A binder at this site on the DUF6950 family protein from Azorhizobium sp. AG788 has to deal with mixed chemistry. The helices present leucine, alanine and tyrosine, but acidic and basic side chains lie among them and in the surrounding loops, so it is hard to cover nonpolar surface without also taking water away from a charge. The binder is a nanobody, numbered sequentially along its chain. All structures and binding effects described here are computed, and none has been tested at the bench.

Target sequence: MAEVSDIAGYMQAAATKRFAWGARFSGSQDCCTFAWDWVALRTGVDAMADLRGRYGDMQEALSLLRANGCETLSEAVRQGAARAGLVETAQPRLGDIGLVAMDMEDGRLGAEVLCVRLSTAWAAPTVRGVAETRAPASICWRVP

Starting nanobody: EVQLVESGGGLVQAGGSLRLSCVASGIILGDSLMAWYRQPPGNERDWVATIFGDLTGYADSVKGRFTVSRDNAKNTLYLQMNSLEPEDTATYYCWDIYNRIWGQGTLVTVSS

Computed backbone of the complex, before any changes:
């Protein structure tokens, strides 16, 4: 189970990164690599291994997901969680991941975003760092 | 060009200690998510430890015995291995998760 200091350190590190689709540049992250890099730190498994660096916008990301047999982000996340050995939970704890509906800065309303669980909120990346929301997750996975 | 070169492997008796090094060129180690993996003879590569900045993660089998660290001035990743057991015998690789680059590996043999 993650300690408070581990999560705080990860959030602090993430807050210094620039947003870039595919995490294509040194020091960048996107809405998926933010959560999957945390999972990789805790499990050694990179669920983004086949996608990292291979897309530069959302349409390219969706095309890659379809090429891998996934029609939705939720399907892709379920596959990634299975590869990392994560189990679903209805009781998220500090350091878990979850899909949360968020209003995005690009005008998308209610978009599903893969987030990391804080004490009382979910953390997601933005163009300016890391944002928090208290919205509930539709599905959560336990990260060891 | 990105290169990772491991060193420090060798023969050690059970209960002993060994420190592995992974020297990077072509990248700044402190900006990447770095890991140690090991491949026991005849088996698949197993995750050992991960480091990102000052944050670390460890496989249960090595927790408390192994410590991953880095020296940014030397652009070098380390794995301090204490209380070694014969089951730790493997070729140890450093792995750059972001750049997807493996080193060539360094062999550690722990004798009983």
């Amino acid at each position: 189970m993650a300690e408070v200091s581990d999560i705080a350190g990860y959030m602090q590190a993430a807050a210094t990164k620039r947003f870039a689709w595919g995490a294509r540049f040194s020091g960048s992250q996107d809405c998926c690599t933010f959560a999957w890099d945390w999972v990789a730190l805790r499990t050694g498994v990179d669920a983004m291994a086949d996608l990292r660096g291979r897309y530069g916008d959302m349409q390219e990301a969706l095309s890659l997901l379809r090429a891998n047999g996934c029609e939705t982000l939720s399907e892709a996340v379920r596959q990634g969680a299975a590869r990392a050995g994560l189990v679903e939970t209805a009781q998220p704890r500090l350091g878990d991941i979850g899909l949360v509906a968020m209003d995005m800065e690009d005008g998308r309303l209610g978009a599903e975003v893969l987030c990391v669980r804080l004490s009382t909120a979910w953390a997601a990346p933005t163009v300016r760092g890391v944002a928090e929301t208290r919205a509930p997750a539709s599905i959560c996975w336990r990260v060891p | 060009e990105v290169q990772l070169v491991e060193s420090g492997g060798g023969l050690v008796q059970a209960g002993g200690s060994l420190r592995l090094s992974c020297v990077a060129s072509g990248i700044i180690l402190g900006d990447s998510l770095m890991a140690w993996y090991r491949q026991p003879p005849g088996n698949e590569r197993d995750w050992v430890a991960t480091i990102f900045g000052d944050l670390t993660g460890y496989a249960d089998s090595v927790k408390g015995r192994f410590t991953v660290s880095r020296d940014n001035a030397k652009n070098t990743l380390y794995l301090q291995m204490n209380s070694l057991e014969p089951e730790d015998t493997a070729t140890y690789y450093c792995w750059d998760i972001y750049n997807r680059i493996w080193g060539q590996g360094t062999l550690v043999t722990v004798s009983s």

In the starting model, the nanobody's CDR1 places L33 against target D37 and A40. In CDR2, T50 rests on target L41, F52 meets Y10 and K17, and L55 lies across D6, G9, Y10 and L41. In CDR3, I97 meets target D46, Y98 reaches K17, D37 and R52, and R100 hydrogen-bonds to the A49 backbone. Framework residues Y37 and W47 engage the target's stretch from R42 to G44.

The first step changes L to T at position 33 and G to A at position 57, and is predicted to be strongly deleterious. The variant has no reliable bound arrangement to inspect. Threonine may be too short to cover target D37 and A40 as leucine does, or the new methyl may be unwelcome where glycine grazes target L41. The starting sequence remains the working design.

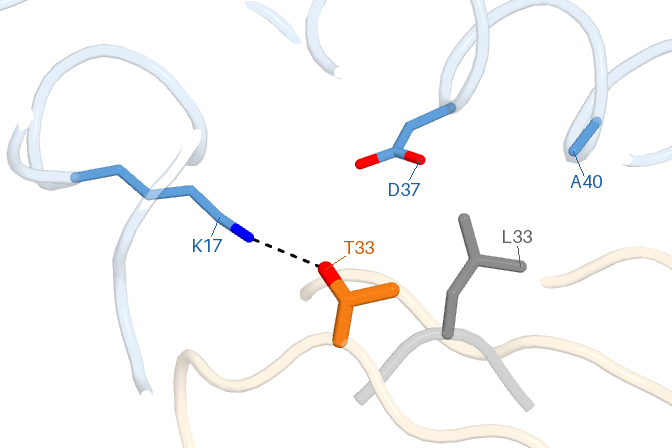
L to T at position 33, with the old side chain gray, the new one orange, and target K17, D37 and A40 blue. Dashes in these pictures mark polar contacts in a single prediction; the text counts only contacts that most of the models share.

Changing T to F at position 50 is predicted to weaken binding severely. The small threonine sits directly on target L41, and with phenylalanine the model no longer settles on a convincing complex. The ring probably needs more room than this contact allows.

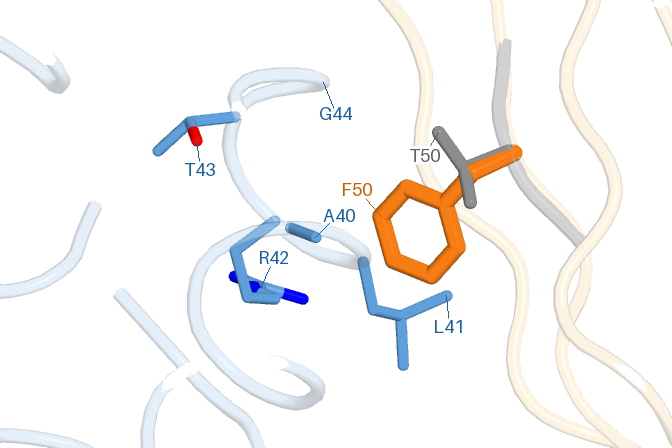
T to F at position 50, laid onto the earlier design's pose, beside target A40 through G44.

With L to R at position 55, the modelled interaction gets much weaker. Leucine covers a largely nonpolar patch around target G9, Y10 and L41. Arginine could in principle pair with nearby target D6, but no dependable pose emerges, and the likely cost is a charge forced against that patch.

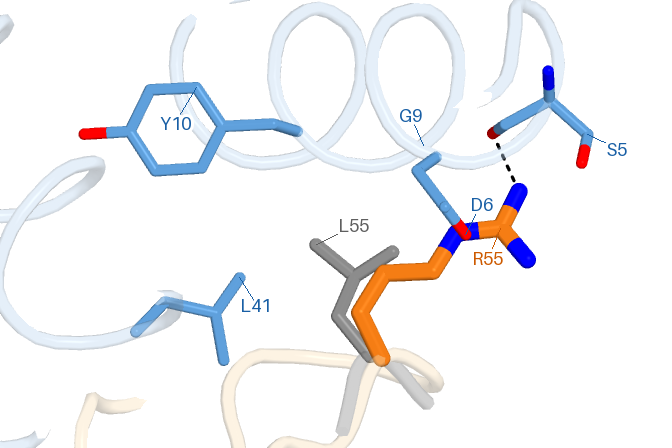
L to R at position 55, with target S5, D6, G9, Y10 and L41.

Next come L to I at position 55 and R to F at position 100, together predicted to diminish binding. Isoleucine keeps the same target neighbours as leucine, whereas F100 gives up the hydrogen bond to the target's A49 backbone and leans on its R52. That lost bond is a plausible cause, though isoleucine's different branching could also matter.

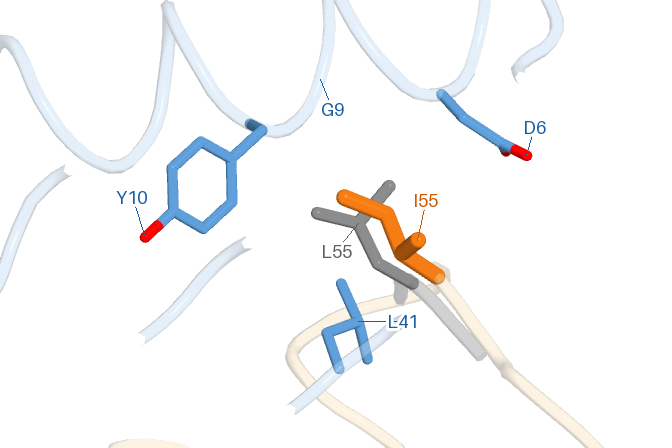
L to I at position 55, against target D6, G9, Y10 and L41.

Pairing L to R at position 33 with T to Y at position 50 is predicted to be highly deleterious. The original residues cover target D37, A40 and L41, and their replacements cannot be placed with confidence. Tyrosine may repeat the difficulty seen with phenylalanine at position 50, so the step says little about arginine alone.

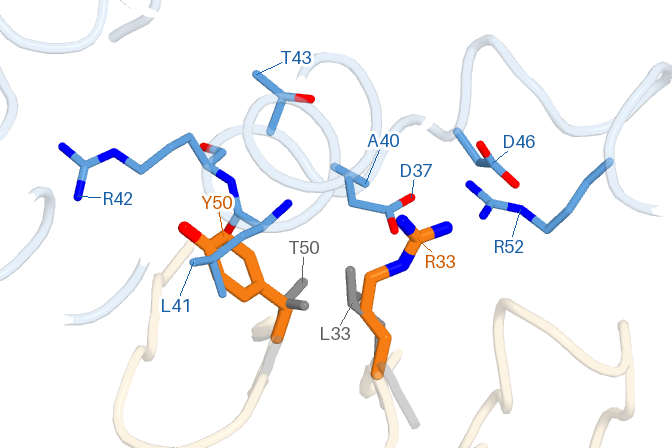
L to R at position 33 and T to Y at position 50, laid onto the earlier design's pose near target D37, A40, L41 and R52.

The substitution of Y to K at position 98 is predicted to diminish binding sharply. Tyrosine's hydrogen bonds to target K17 and D37 disappear, leaving lysine against the similarly charged target R52. Binder L33 also loses target D37, while binder F52 shifts from K17 to D37. Repulsion and the loss of the ring's contacts could both contribute.

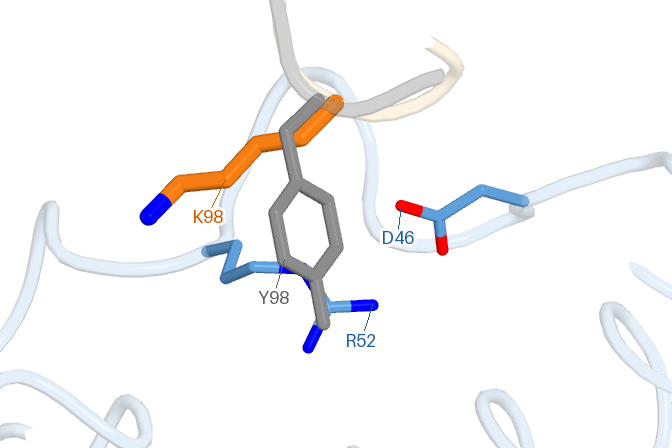
Y to K at position 98 near target D46 and R52, with the old binder laid onto the new pose.

Going from L to P at position 55 is predicted to be neutral. Proline retains target G9 and Y10 and trades D6 and L41 for A13. Set beside the arginine result, this suggests that the patch accepts a different nonpolar shape more readily than a long, charged side chain. The working design keeps leucine.

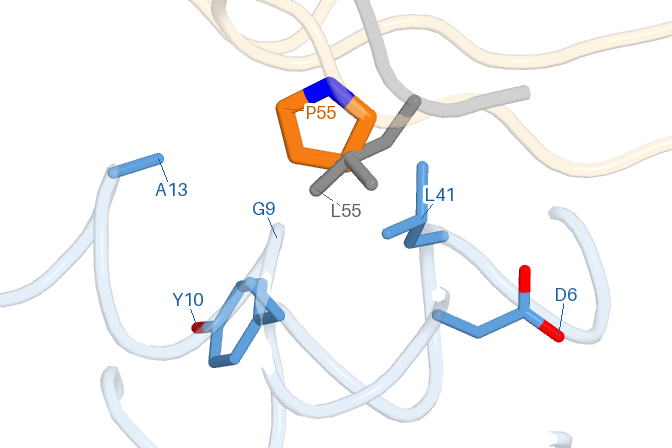
L to P at position 55, with target D6, G9, Y10, A13 and L41.

After L to F at position 33, the modelled interaction is about as strong as before. The ring preserves the contacts with target D37 and A40 and extends to L41. There seems to be room for a larger hydrophobic group, but the added contact brings no evident gain, and the substitution is not retained.

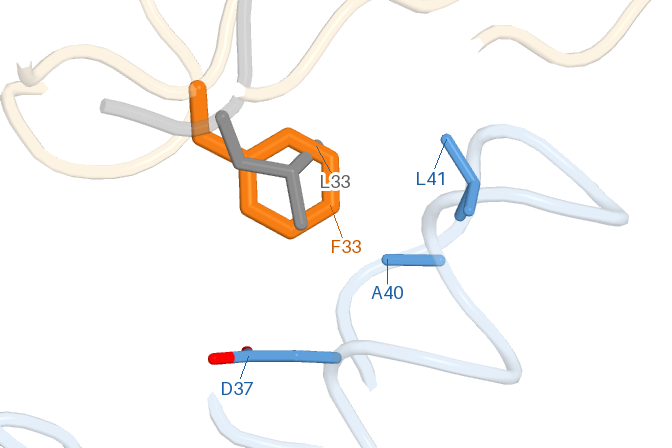
L to F at position 33, beside target D37, A40 and L41.

Changing D to S at position 31 leaves predicted binding essentially unchanged. Both side chains only brush target S26, so the aspartate's charge appears to do little in this arrangement. The working design is still the starting sequence.

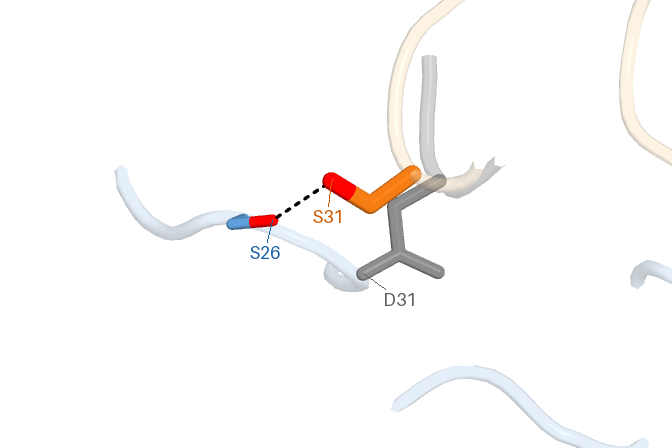
D to S at position 31, next to target S26.

The following step combines D to E at position 31 with Y to F at position 98, and is predicted to boost binding. The backbone of E31 now hydrogen-bonds to the backbone of target S26. F98 loses tyrosine's hydrogen bonds but keeps its ring against target D37 and R52, suggesting that the hydroxyl is dispensable, perhaps because its bonds scarcely repay the cost of leaving water. Binder I97 and R100 also settle against target G44 and A49, respectively, while L33 slips off D37. Neither substitution can take sole credit, and both enter the working design.

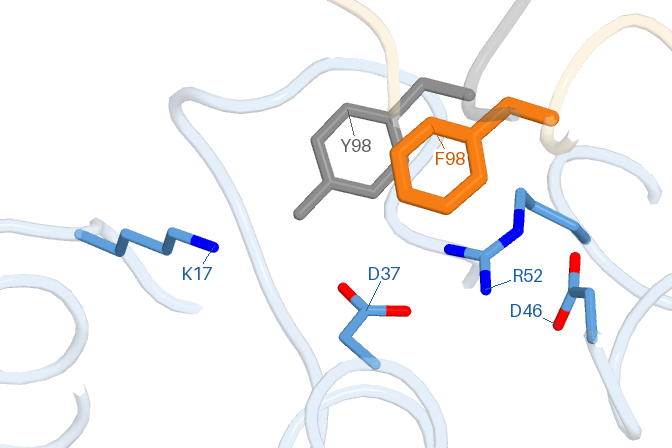
Y to F at position 98, among target K17, D37, D46 and R52.

Introducing F to S at position 98 and R to S at position 100 is predicted to be roughly neutral. Both serines merely skim target R52, so the ring's packing is gone, along with the salt bridge that R100 now makes to target D50. Binder L33 moves from target A40 to D37 and L41, and F52 picks up target A13. Those shifts may compensate, but the contacts do not really explain why so much can be removed. The working design keeps F98 and R100.

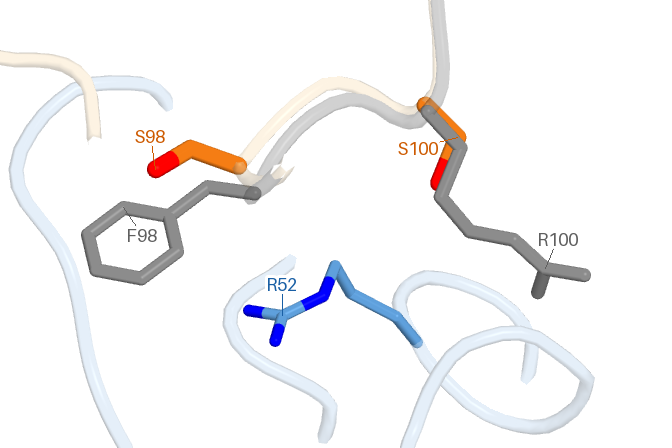
F to S at position 98 and R to S at position 100 near target R52, with the old binder laid onto the new pose.

With E to M at position 31 and F to D at position 52, the modelled interaction gets weaker. M31 preserves the backbone bond to target S26 and adds contact with F25. D52 exchanges packing against target S26 and D37 for a salt bridge to K17, and binder F98 loses its contact with D37. The ion pair may not repay placing a carboxylate near that acidic residue, though the methionine's effect is not separated. Neither change is kept.

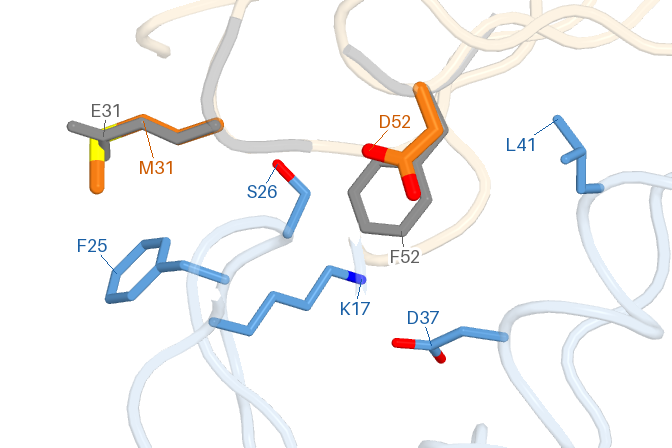
F to D at position 52 and E to M at position 31, with target K17, F25, S26, D37 and L41.

On its own, L to M at position 33 is predicted to strengthen binding. Leucine in the working design reaches only target A40, while methionine spans A40 and D37. Its longer, flexible chain may follow the helix surface more closely. Since phenylalanine touches these residues without benefit in the starting background, fit seems to matter more than reach alone. M33 is carried forward.

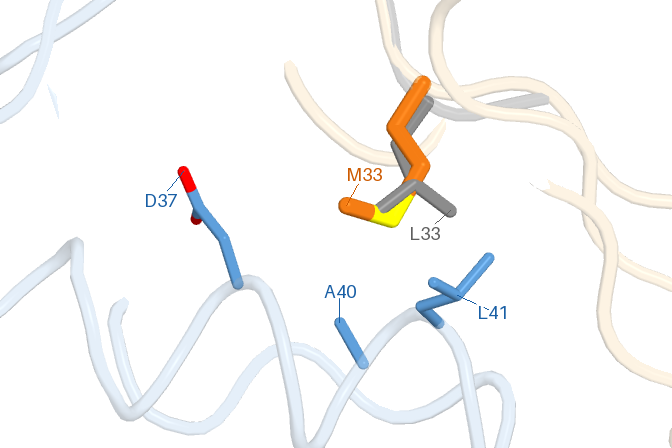
L to M at position 33, against target D37, A40 and L41.

The combination of G to S at position 30 and F to L at position 52 is predicted to be beneficial. S30 keeps the backbone hydrogen bond that glycine makes to target S26, and L52 stays against S26 while giving up the ring's contacts with target Y10 and D37. The contacts offer no clear reason for the gain. Serine might restrain CDR1, or leucine might ease crowding. Both join the working design.

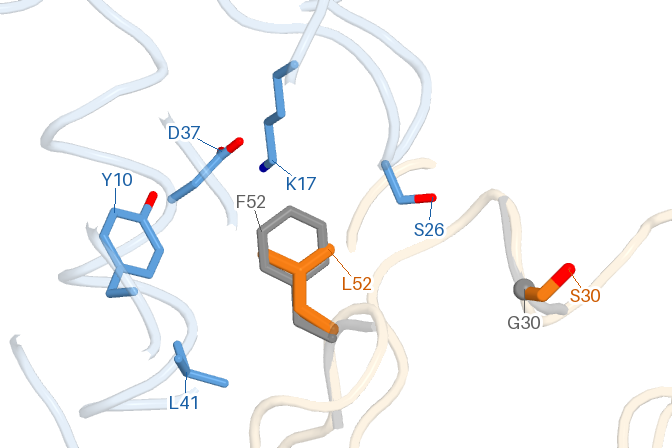
F to L at position 52 and G to S at position 30, with target Y10, K17, S26, D37 and L41.

Substituting S to N at position 30 and F to D at position 98 is predicted to weaken binding greatly. In the working design, F98 lies among target R24, F25, D37 and R52, and aspartate replaces all that packing with a salt bridge to R52. Binder positions 30, 31 and 52 also lose their hold on target S26. Either substitution could be what disengages this loop, and the new ion pair apparently cannot make up for the losses.

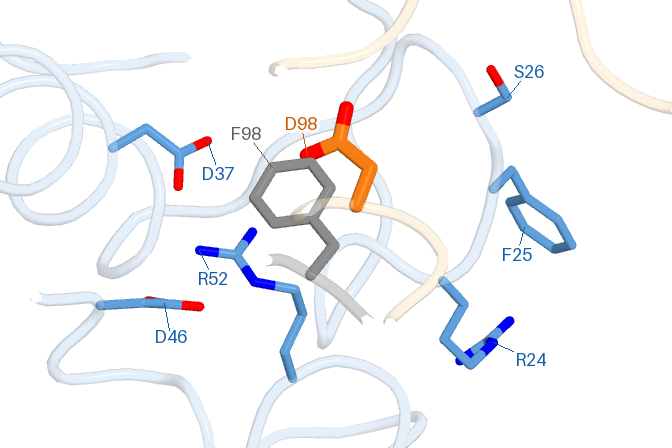
F to D at position 98, among target R24, F25, S26, D37, D46 and R52.

For G to Y at position 57, the prediction is a large loss of binding. Glycine hardly reaches target L41, whereas tyrosine contacts D6, W38 and L41 and hydrogen-bonds to the D6 backbone. Meanwhile, binder L55 loses L41 and F98 loses D37. The ring seems to win its contacts by displacing more useful ones, and glycine stays.

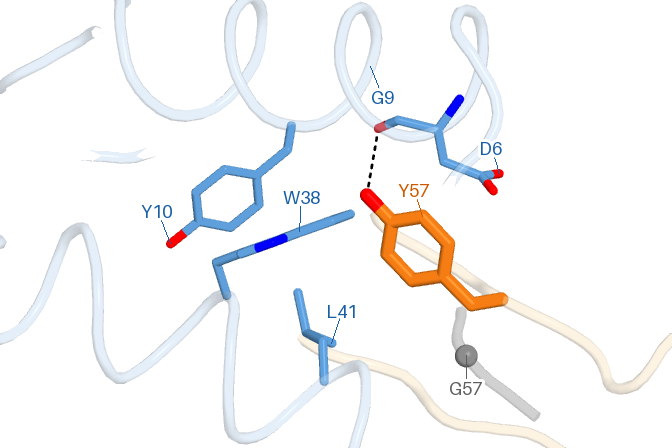
G to Y at position 57, with target D6, G9, Y10, W38 and L41.

When E to D at position 31 accompanies F to M at position 98, the modelled interaction becomes far weaker. D31 loses both the contact with target F25 and the backbone bond to S26, and M98 retains only target R52 among the ring's partners. A flexible chain may be a poor stand-in for the flat ring, although this step cannot apportion the loss. The pair is dropped.

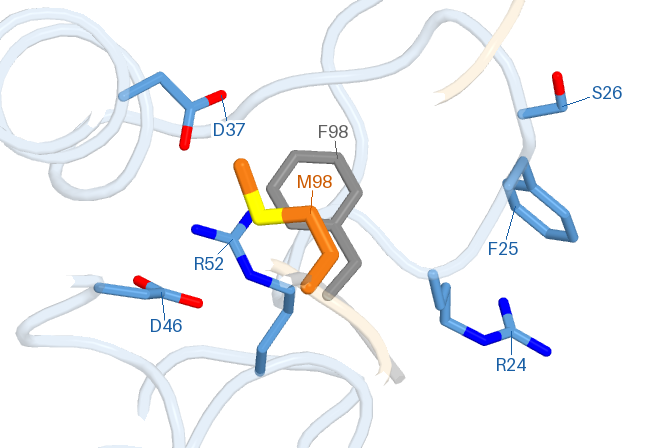
F to M at position 98, with target R24, F25, S26, D37, D46 and R52.

Combining E to D at position 31 with T to A at position 56 is predicted to be neutral. Here D31 keeps the contact with target F25 and the backbone bond to S26. Position 56 remains at the fringe of target L41, and binder N99 gains a hydrogen bond to target R24. Aspartate can therefore serve at position 31, which points to methionine at 98 as the likelier cause of the previous loss. The working design is unchanged.

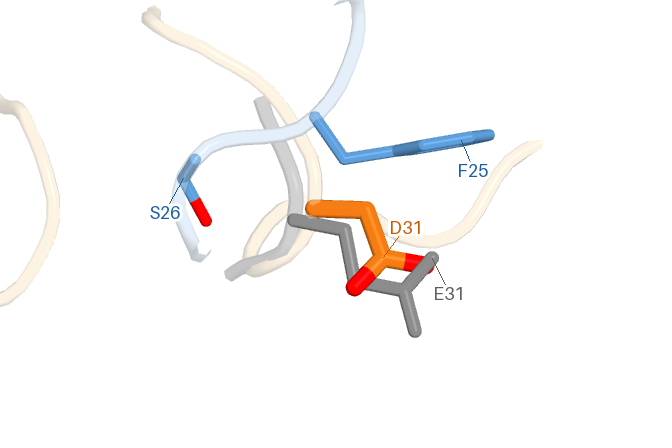
E to D at position 31, beside target F25 and S26.

The best design overall carries S30, E31, M33, L52 and F98. It is predicted to bind much more strongly than the starting nanobody, and its interface is modelled with confidence.

Final nanobody: EVQLVESGGGLVQAGGSLRLSCVASGIILSESMMAWYRQPPGNERDWVATILGDLTGYADSVKGRFTVSRDNAKNTLYLQMNSLEPEDTATYYCWDIFNRIWGQGTLVTVSS

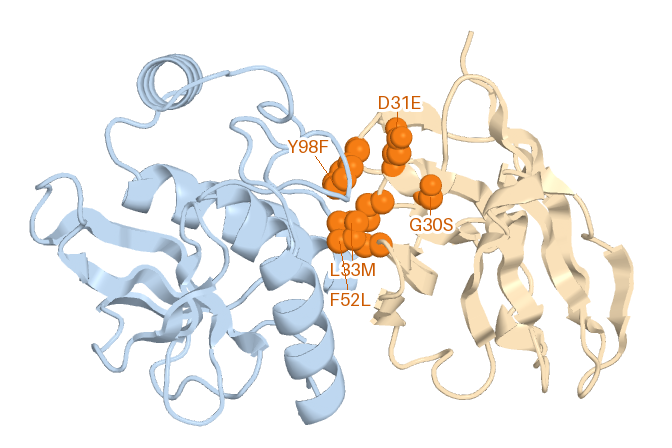
The whole final complex, with the target pale blue, the binder pale orange, and side chains that differ from the start as orange spheres.

The predictions favor a binder that covers the target's helices with moderately sized, uncharged side chains. Methionine at position 33 suits target D37 and A40, threonine at 50 suits L41, and a nonpolar residue such as leucine or proline at 55 suits G9 and Y10. Framework Y37 and W47 hold the target's R42 to G44 segment, with I97 alongside, though none of these is varied. CDR1 engages target S26 through backbone hydrogen bonds at positions 30 and 31, where serine at 30 is favored together with leucine at 52, and either acidic residue serves at 31.

In CDR3, the preferred arrangement is phenylalanine at 98, between target R24, F25, D37 and R52, with arginine at 100 paired to target D50. The neutral double serine variant cautions against calling either indispensable. The models argue against aromatic rings at 50, tyrosine in place of glycine at 57, arginine at 55 and lysine at 98. Paired substitutions also cast doubt on aspartate at 52 and on aspartate or methionine at 98. Despite the many charges around this site, variants that trade a ring for a salt bridge are predicted to bind more weakly, so any new contact is best judged by what it costs the rest of the interface.